The binder covers a mixed surface on its target, a KilA-N DNA-binding domain-containing protein. One side is the exposed edge of a strand, which the binder extends with a strand of its own. Beside it lie a greasy groove between strand and helix, a loop, and a second helix with both acidic and oily side chains. Everything described here, structures and outcomes alike, was computed rather than measured: a structure prediction model's view of the interface decided each result, and no assay was involved.

Target sequence: MNNLMIKGLITVEGMTFHDIEGGFGESKKAMLAKEIAEIHRREVKKVNELINNNRKRFKDNVDIIDLKTGLSKRLVLEMGLTNAQYGNANNIYLLSERGYSKLLKILEDDLAWEQYEKLVDGYFNMRSEIPKMSKELQAIFMIDGKQQKLENEVKDLKDNMPLFNIDCEELQKAVKKKAVKCLGGYNRKAYYDKSLRARVFGDIQREIKRQFEVNSYKAIKRSQLEIAKEIVDKYEVPFVLKDEITLVNNQIAM

Starting binder, a 63-residue minibinder: MSRSERDAMRLLIMRVVWEFPDEPEEVRSVRIRRGRALELAFAAASYLHLRGALRYEIDVSAP

Co-folded model of the target and the binder:
Amino acid sequence: MNNLMIKGLITVEGMTFHDIEGGFGESKKAMLAKEIAEIHRREVKKVNELINNNRKRFKDNVDIIDLKTGLSKRLVLEMGLTNAQYGNANNIYLLSERGYSKLLKILEDDLAWEQYEKLVDGYFNMRSEIPKMSKELQAIFMIDGKQQKLENEVKDLKDNMPLFNIDCEELQKAVKKKAVKCLGGYNRKAYYDKSLRARVFGDIQREIKRQFEVNSYKAIKRSQLEIAKEIVDKYEVPFVLKDEITLVNNQIAM
Amino acid sequence: MSRSERDAMRLLIMRVVWEFPDEPEEVRSVRIRRGRALELAFAAASYLHLRGALRYEIDVSAP
Repeated sequence: MNNLMIKGLITVEGMTFHDIEGGFGESKKAMLAKEIAEIHRREVKKVNELINNNRKRFKDNVDIIDLKTGLSKRLVLEMGLTNAQYGNANNIYLLSERGYSKLLKILEDDLAWEQYEKLVDGYFNMRSEIPKMSKELQAIFMIDGKQQKLENEVKDLKDNMPLFNIDCEELQKAVKKKAVKCLGGYNRKAYYDKSLRARVFGDIQREIKRQFEVNSYKAIKRSQLEIAKEIVDKYEVPFVLKDEITLVNNQIAM
Repeated sequence: MSRSERDAMRLLIMRVVWEFPDEPEEVRSVRIRRGRALELAFAAASYLHLRGALRYEIDVSAP
């Protein structure tokens, strides 16, 4: 099952575009050949004919999906096709941005260059970056305050996310490196004393947990990673533990 | 001025309807040039999507 979702409805001078995602991968935009035909002022039958004549150039599930051979007739009807249109169509093509780019190479393009570039940059890139805010968009969304709010919300989302696994590993490596340094290095007896090593390692971890008031350093927020690294770097072994490390390291191997 | 340039300068109304979680539905309109209609409609949709709108509808039509 292609995980197709309809996110919204855009109508421009009677031309309707369903905001479609899925089918080609998570967060990848898709567009119906019917809607592409309307943009380029072509009949959908002619666009399908051009696709079919060049079909081997379109890679299935990367460039193109035929919804007639897919699993969701209900979703096709939600996209604005009638039962008759569904039944009468030989193909109902859904194109990715990559597929649309190939179709553009085949088409004799009558669309004004400005509109053409706006479609490619606008529709297919809707999720990947914050759009430029023209005066018209600022007026609708009151962007002076809303742009700042959006930027703050994106920052808050990033800052409040738990550490990713790779960030957790980075902090764990910093803790390990500091523990080894406190023990005198890999070549000293204290490093090979399992009890003493575990107590140093655990003490560093407890200091991090205490500073952030968490039960696991995997719960440290992304915004706090650099501060956590600073805490590790500034860690000093308590006096009693330091004395034990010194004693163990001064022992002569038998 | 060419016919294409005159068509691009025509004023249309972009009407935007949207709803965020736990907020009432909002409806706003702005006058736009026809030549910028697709750009502005898709930019508005992108903004609403990034902001996490539950749903939206955008309509660009003559006054």

In the starting model, the binder's third strand (Y56, I58, V60) paired backbone to backbone with the target's L9, T11 and E13. Its second helix carried L38 and F42 into the groove lined by the target's I10, V12, F17, L119 and Y123, while S46, H49 and L50 met the loop from M126 to I130. Binder strands 1 and 2 lay against the target helix containing E136, I140 and F141. Binder arginines R10 and R34 formed salt bridges with target E13, and R36 formed one with target E136.

## E26->Q/R31->Q

The binder was changed by E26->Q/R31->Q. What followed for predicted binding was no net effect. Both residues sit on the binder's second strand. E26 had no lasting contact with the target, and neither did Q26. R31 only grazed target E136, and Q31 did the same. Two charges were exchanged for neutral, polar side chains, but at places where the interface hardly relied on them. The parent sequence stayed as it was.

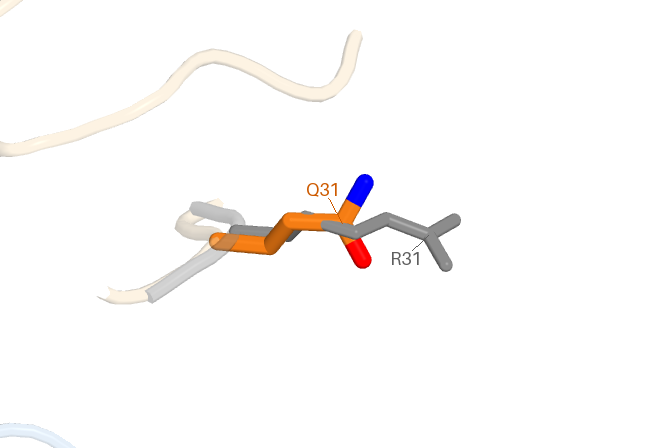
The R31->Q mutation, with the old side chain in gray and the new one in orange; target residues are blue in these close-ups, but none is near enough to be drawn here. Throughout, dashed lines are the polar contacts of just the one model drawn; the text goes by what most predictions agree on, which may be fewer bonds.

## R36->L

Introducing R36->L into the binder greatly decreased its predicted affinity for the target. R36 lies in the loop just before the second helix, where it formed a salt bridge with target E136. Leucine has no charge to offer that glutamate, which probably explains much of the loss. The model no longer placed the binder reliably, so contacts for L36 cannot be read. The parent sequence was kept.

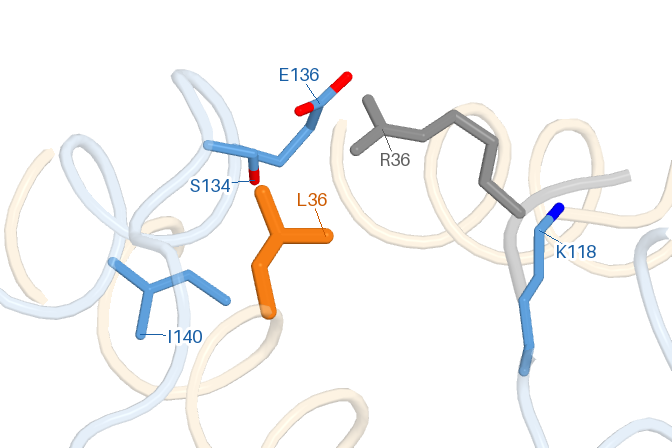
The R36->L mutation laid onto the parent's pose, near target residues K118, S134, E136 and I140.

## A37->F/R51->Q

Consider A37->F/R51->Q, which touched both ends of the binder's second helix. Relative to the parent sequence, the predicted affinity was lowered, and by a wide margin. A37 had been a small residue lightly touching target V12, and R51 had no lasting contact. No trustworthy placement came out for the variant. Phenylalanine is far bulkier than alanine and may have crowded the start of the helix, but the pair was tested together, so neither mutation can be blamed alone. The parent sequence was unchanged.

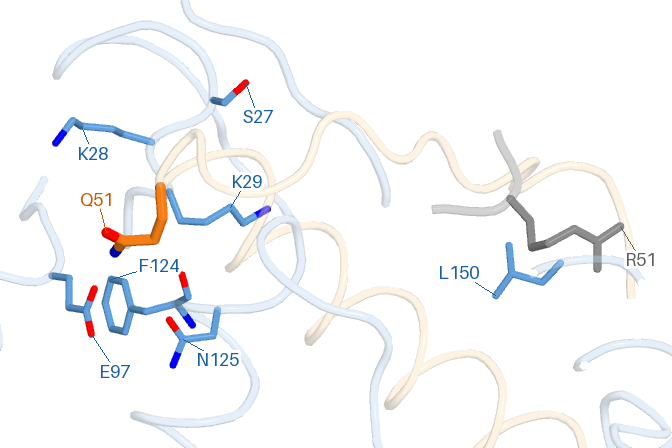
The R51->Q mutation laid onto the parent's pose, with target residues including K28, K29, E97 and F124.

## I32->T/F42->V

I32->T/F42->V was predicted to be strongly unfavorable for binding. I32, on the second strand, rested against target E136. F42, on the second helix, filled the groove among target I10, F17, L119, G122 and Y123. Both replacements are smaller, and threonine is also more polar, so a loss of greasy contact is a reasonable inference. How much each mutation contributed is unknown, and the variant's own interface was too uncertain to describe. The parent sequence carried on.

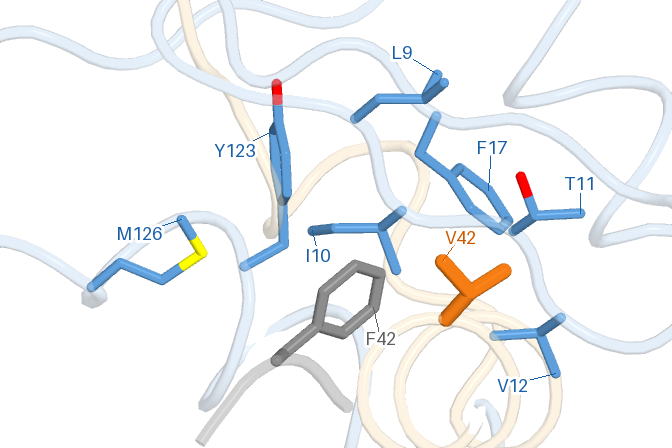
The F42->V mutation laid onto the parent's pose, near target residues I10, V12, F17, Y123 and M126.

## Y47->G/R51->K

The binder was changed by Y47->G/R51->K. What followed for predicted binding was no net effect. That is surprising, because Y47, on the second helix, had lain against target M133, F141 and I143, and G47 kept no lasting contact. Binder V16 also lost its touch on F141. R51 had no steady partner, and neither did K51, which kept the positive charge. The contacts do not explain why so much lost surface cost nothing. The parent sequence remained in place.

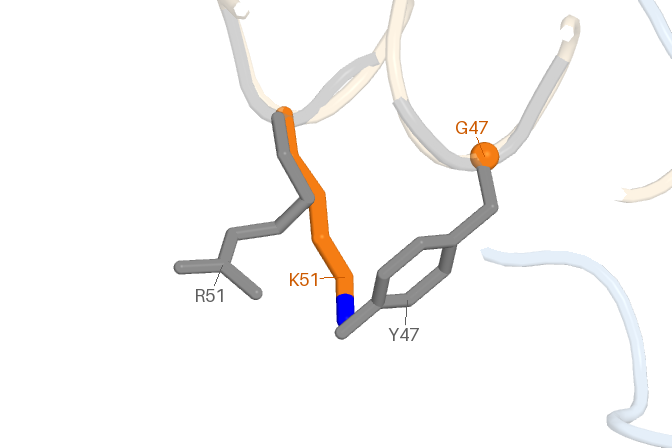
The Y47->G/R51->K mutations, with the old binder laid onto the new pose and no target residue near enough to be drawn.

## L38->R/F42->W

Introducing L38->R/F42->W into the binder decreased its predicted affinity for the target by a large amount. Both positions are on the second helix and face the groove: L38 touched target V12 and F17, and F42 reached I10, F17, L119, G122 and Y123. Arginine would bring a positive charge into this oily pocket, a likely handicap, while tryptophan is larger than the phenylalanine it replaced. The two effects cannot be separated, and the model was unsure where the altered binder sat. The parent sequence did not change.

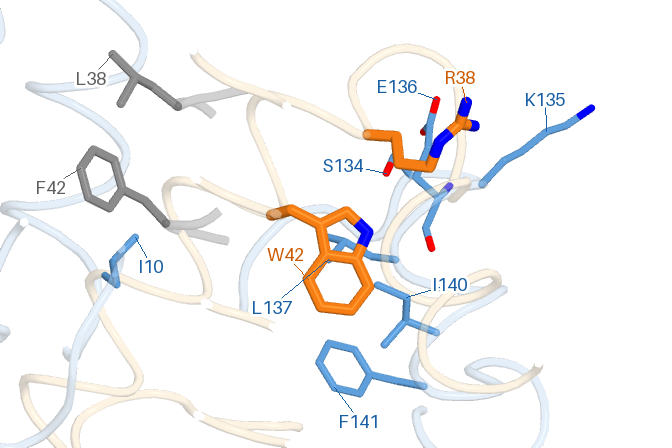
The L38->R/F42->W mutations laid onto the parent's pose, near target residues I10, E136, L137, I140 and F141.

## Y56->D

Consider Y56->D. Relative to the parent sequence, the predicted affinity of this binder was lowered severely. Y56 sits on the third strand, where it did several jobs: its backbone paired with target L9, its ring lay against G8 and I10, and its side chain hydrogen-bonded to D19. Aspartate lacks the ring and would place a negative charge close to an acidic target residue, so repulsion is a plausible cause. With no dependable pose, this stayed an inference. The parent sequence was retained.

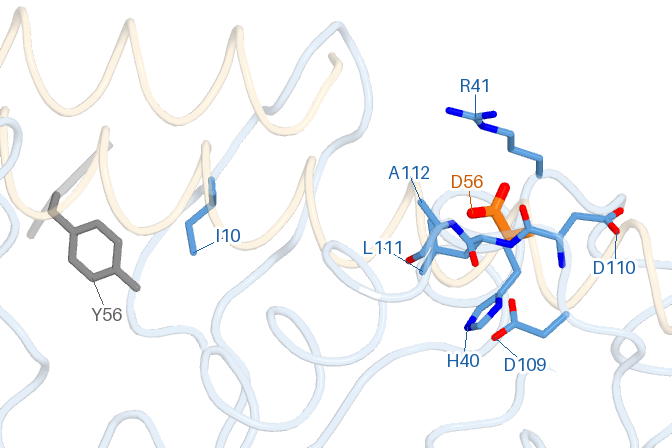
The Y56->D mutation laid onto the parent's pose, with target residues including I10, H40, R41 and D109.

## R10->L/E39->V

R10->L/E39->V was predicted to be very unfavorable for binding. R10, in a loop near the start of the binder, formed a salt bridge with target E13. E39, on the second helix, had no lasting contact with the target. Leucine cannot pair with a glutamate's charge, so the loss of that bridge is the more obvious suspect. Still, the mutations came together, and the variant was not placed with any confidence. The parent sequence stood.

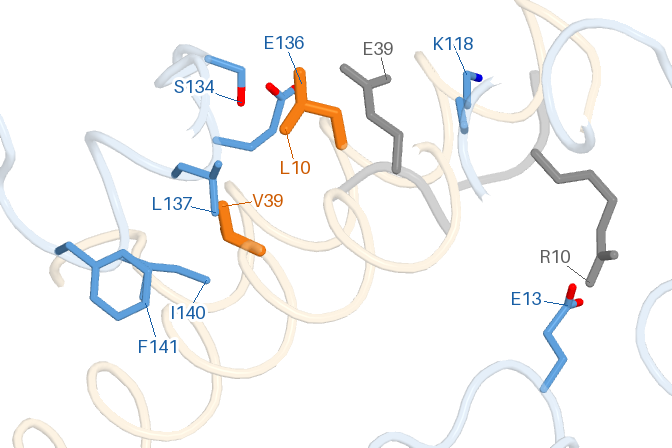
The R10->L/E39->V mutations laid onto the parent's pose, near target residues E13, K118, E136 and I140.

## M14->Q

The binder was changed by M14->Q. What followed for predicted binding was a large impairment. M14 is on the first strand, where it made only light contact with target L137 and I140. Glutamine is polar and suits such oily neighbors less well, which may be part of the answer. Contacts this slight do not account for the full size of the drop, and the variant's pose was too doubtful to add anything. The parent sequence was left alone.

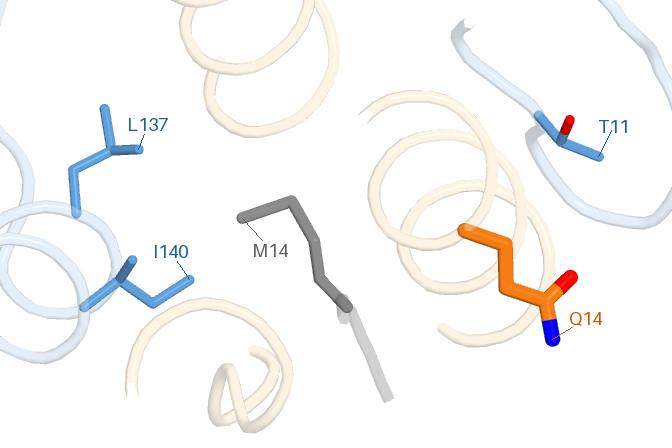
The M14->Q mutation laid onto the parent's pose, near target residues T11, L137 and I140.

## A37->I/A41->G

Introducing A37->I/A41->G into the binder sharply decreased its predicted affinity for the target. Both alanines are on the second helix: A37 brushed target V12, and A41 brushed I10 and V12. Isoleucine adds bulk at the first position, while glycine, at the second, tends to loosen a helix. Either could have hurt, and the test does not say which did. The model gave no reliable arrangement for the new pair. The parent sequence persisted.

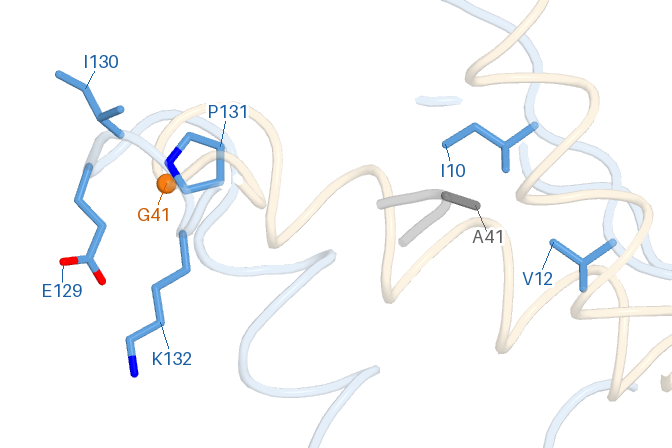
The A41->G mutation laid onto the parent's pose, near target residues I10, V12, I130 and P131.

## L38->W

Consider L38->W. Relative to the parent sequence, the predicted affinity of this binder for the target was raised. L38 had touched target V12 and F17 from the second helix. W38 kept both and also reached M15 and L119. Its large aromatic surface probably suited this greasy groove, and since the mutation was made alone, the gain belongs to it. Binder S46 lost its packing against M126 along the way. L38->W was carried forward into the new parent sequence.

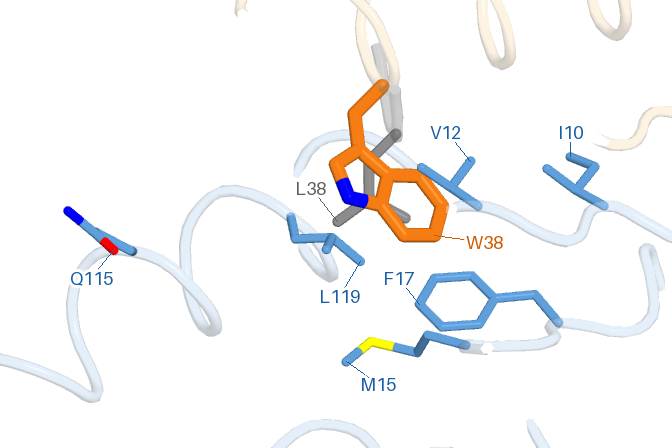
The L38->W mutation, near target residues I10, V12, M15, F17, Q115 and L119.

## S46->Q

S46->Q was predicted to be highly unfavorable for binding in the W38 parent. S46 is on the second helix, where its side chain hydrogen-bonded to the backbone of target M126 and it rested against P131. Glutamine is also polar but longer, so it may not have fitted the space available in this background. The old contacts alone do not settle the matter, and the model could not place Q46 confidently. The parent sequence kept its serine.

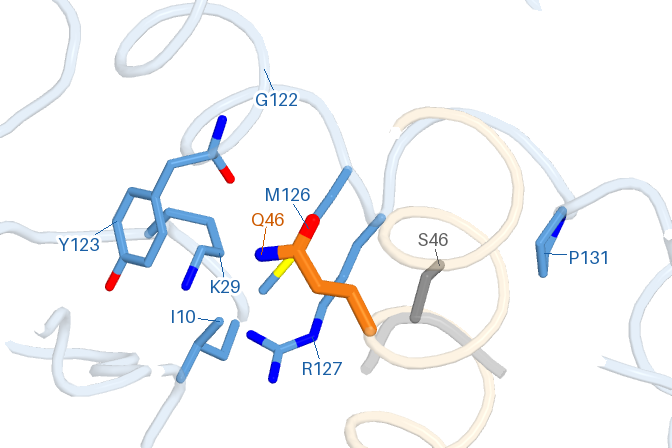
The S46->Q mutation laid onto the parent's pose, near target residues Y123, M126, R127 and P131.

## R28->E/A45->H

The binder was changed by R28->E/A45->H. What followed for predicted binding was a severe impairment. R28, on the second strand, lay along target I140, and A45, on the second helix, sat against M126. One mutation reversed a charge and the other put a bulky ring where a small methyl group had been. Either change is substantial, but they were not tested apart, and no firm pose emerged to compare. The parent sequence went on unaltered.

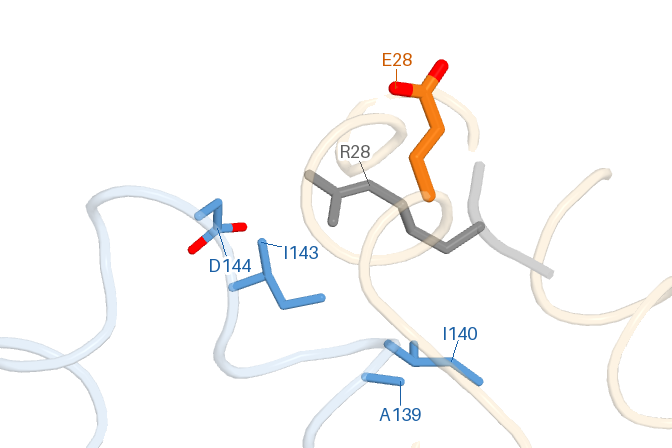
The R28->E mutation laid onto the parent's pose, near target residues A139, I140, I143 and D144.

## R28->K/L50->I

Introducing R28->K/L50->I into the binder decreased its predicted affinity for the target by a wide margin. These look like gentle swaps: lysine keeps the positive charge that R28 held beside target I140, and isoleucine is as oily as the L50 that touched P131 from the second helix. The contacts offer no clear reason for so large a drop, nor do they show which mutation mattered. The variant's placement was unreliable as well. The parent sequence was preserved.

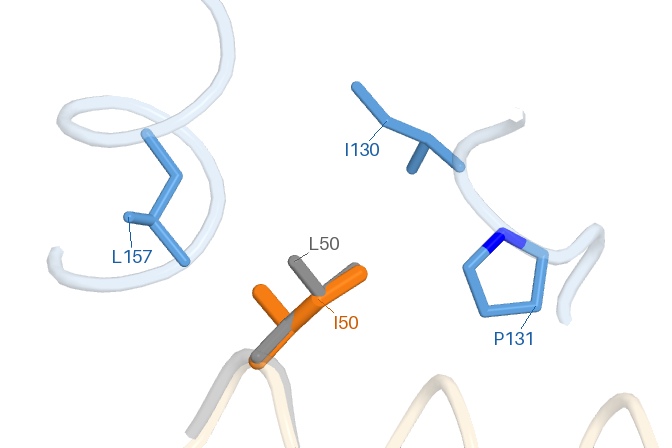
The L50->I mutation laid onto the parent's pose, near target residues I130, P131 and L157.

## F42->L/E57->V

Consider F42->L/E57->V. Relative to the parent sequence, the predicted affinity was raised. In the parent, F42 touched target I10, L119, G122, Y123 and M126; L42 held on to G122 alone. On the third strand, E57 and V57 both only skimmed L9. Elsewhere, binder Y47 gained I130, H49 gained M126 and L50 gained S128, although W38 lost L119 and S46 lost its hydrogen bond to M126. The smaller L42 may have let the helix settle differently against the loop, but the credit is shared. Both mutations were carried forward.

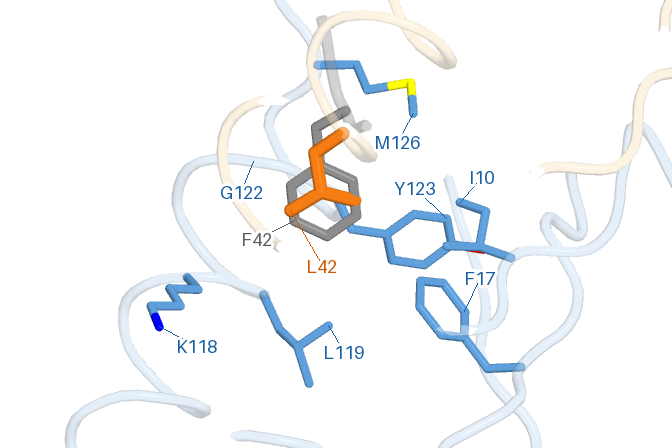
The F42->L mutation, near target residues I10, F17, K118, L119, G122, Y123 and M126.

## R34->E/L40->I

R34->E/L40->I was predicted to be unfavorable for binding. R34, in the loop before the second helix, had bridged to target E13; E34 stayed nearby but now set one negative charge beside another, a likely source of the loss. I40, on the helix, still lay against target E136 as L40 had. Binder R10 picked up a salt bridge with E13 and W38 regained L119, yet these did not make up the difference. The parent sequence retained R34 and L40.

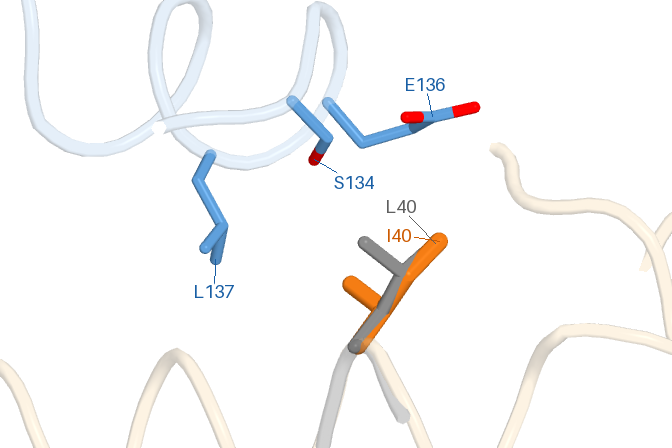
The L40->I mutation, near target residues S134, E136 and L137.

## S46->Q/L50->V

The binder was changed by S46->Q/L50->V. What followed for predicted binding was enhancement. S46 had only lightly touched target M126, R127 and P131. Q46 sat firmly against all three, and its side chain hydrogen-bonded to the backbone of E129. V50 kept L50's contacts with S128, E129 and I130, and binder R51 gained I130. Glutamine's longer polar side chain probably helped it reach the loop. The same S46->Q had failed alone in an earlier parent, so its value seems to depend on its surroundings. Both mutations were carried forward.

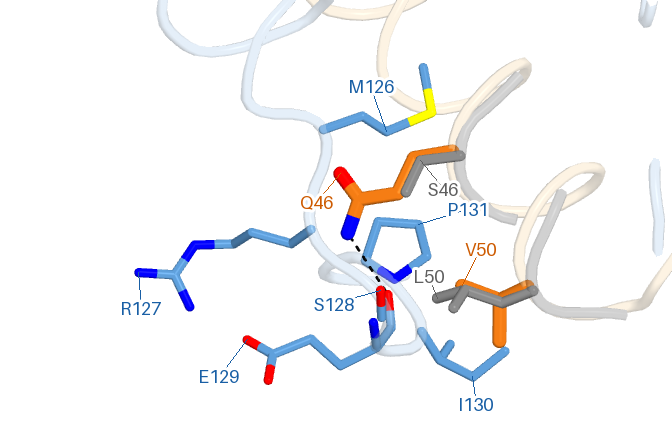
The S46->Q/L50->V mutations, near target residues M126, R127, S128, E129, I130 and P131.

## L42->G/Q46->W

Introducing L42->G/Q46->W into the binder greatly decreased its predicted affinity for the target. W46 held the same loop residues as Q46 and hydrogen-bonded to the backbone of both R127 and E129. L42, though, had rested against target K118 and G122, and G42 kept no lasting contact. Losing that greasy side chain is the likelier cause, though the pairing leaves some doubt. The parent sequence kept L42 and Q46.

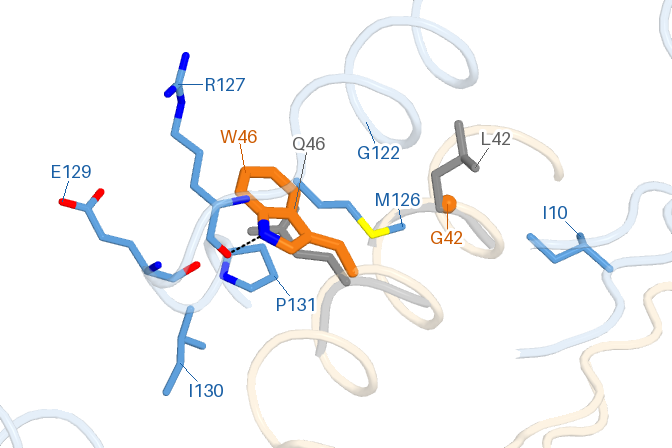
The L42->G/Q46->W mutations, near target residues I10, G122, M126, R127, E129 and I130.

## The best design

The best design overall was the S46->Q/L50->V variant, which also carried L38->W, F42->L and E57->V. Its predicted binding was far better than the starting binder's, and its modelled interface was confident.

Final binder: MSRSERDAMRLLIMRVVWEFPDEPEEVRSVRIRRGRAWELALAAAQYLHVRGALRYVIDVSAP

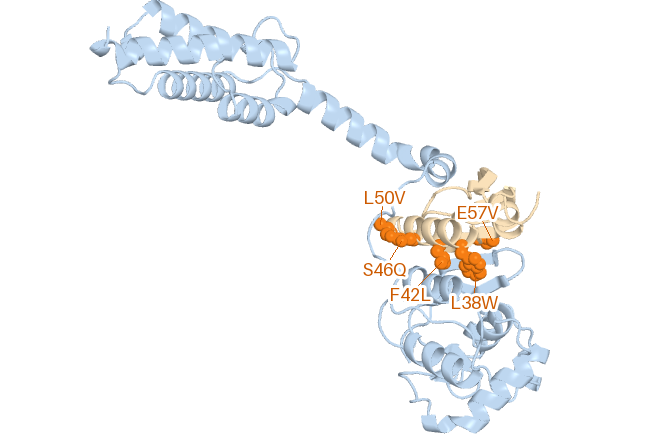
The whole final complex, with the target in pale blue, the binder in pale orange and the side chains that differ from the start as orange spheres.

## What this target wants from a binder

The predictions favor a large aromatic residue at binder position 38, against target V12, M15, F17 and L119. Tryptophan beat leucine there on its own, while arginine appeared only in a failed pair. Position 42, one turn along the helix, favors a mid-sized greasy side chain: leucine came through in a winning pair, while valine, tryptophan and glycine each appeared in losing ones.

Positive charge belongs opposite the target's acidic residues. R36 facing E136 has the clearest support, since losing it alone was costly. R34 and R10 near E13 look valuable too, though each was tested with a partner. On the third strand, Y56 should stay, and an acid beside D19 is best avoided. M14 should remain oily, near L137 and I140.

At the loop from M126 to P131, a long polar residue at position 46 is favored only in the right setting, here alongside L42, V57 and V50. Bulk at position 37 is a risk, as are changes to R28, though every test of either came in a pair. Contact alone is no guarantee of value: Y47 could be cut to glycine, alongside R51->K, at no predicted cost in the starting binder.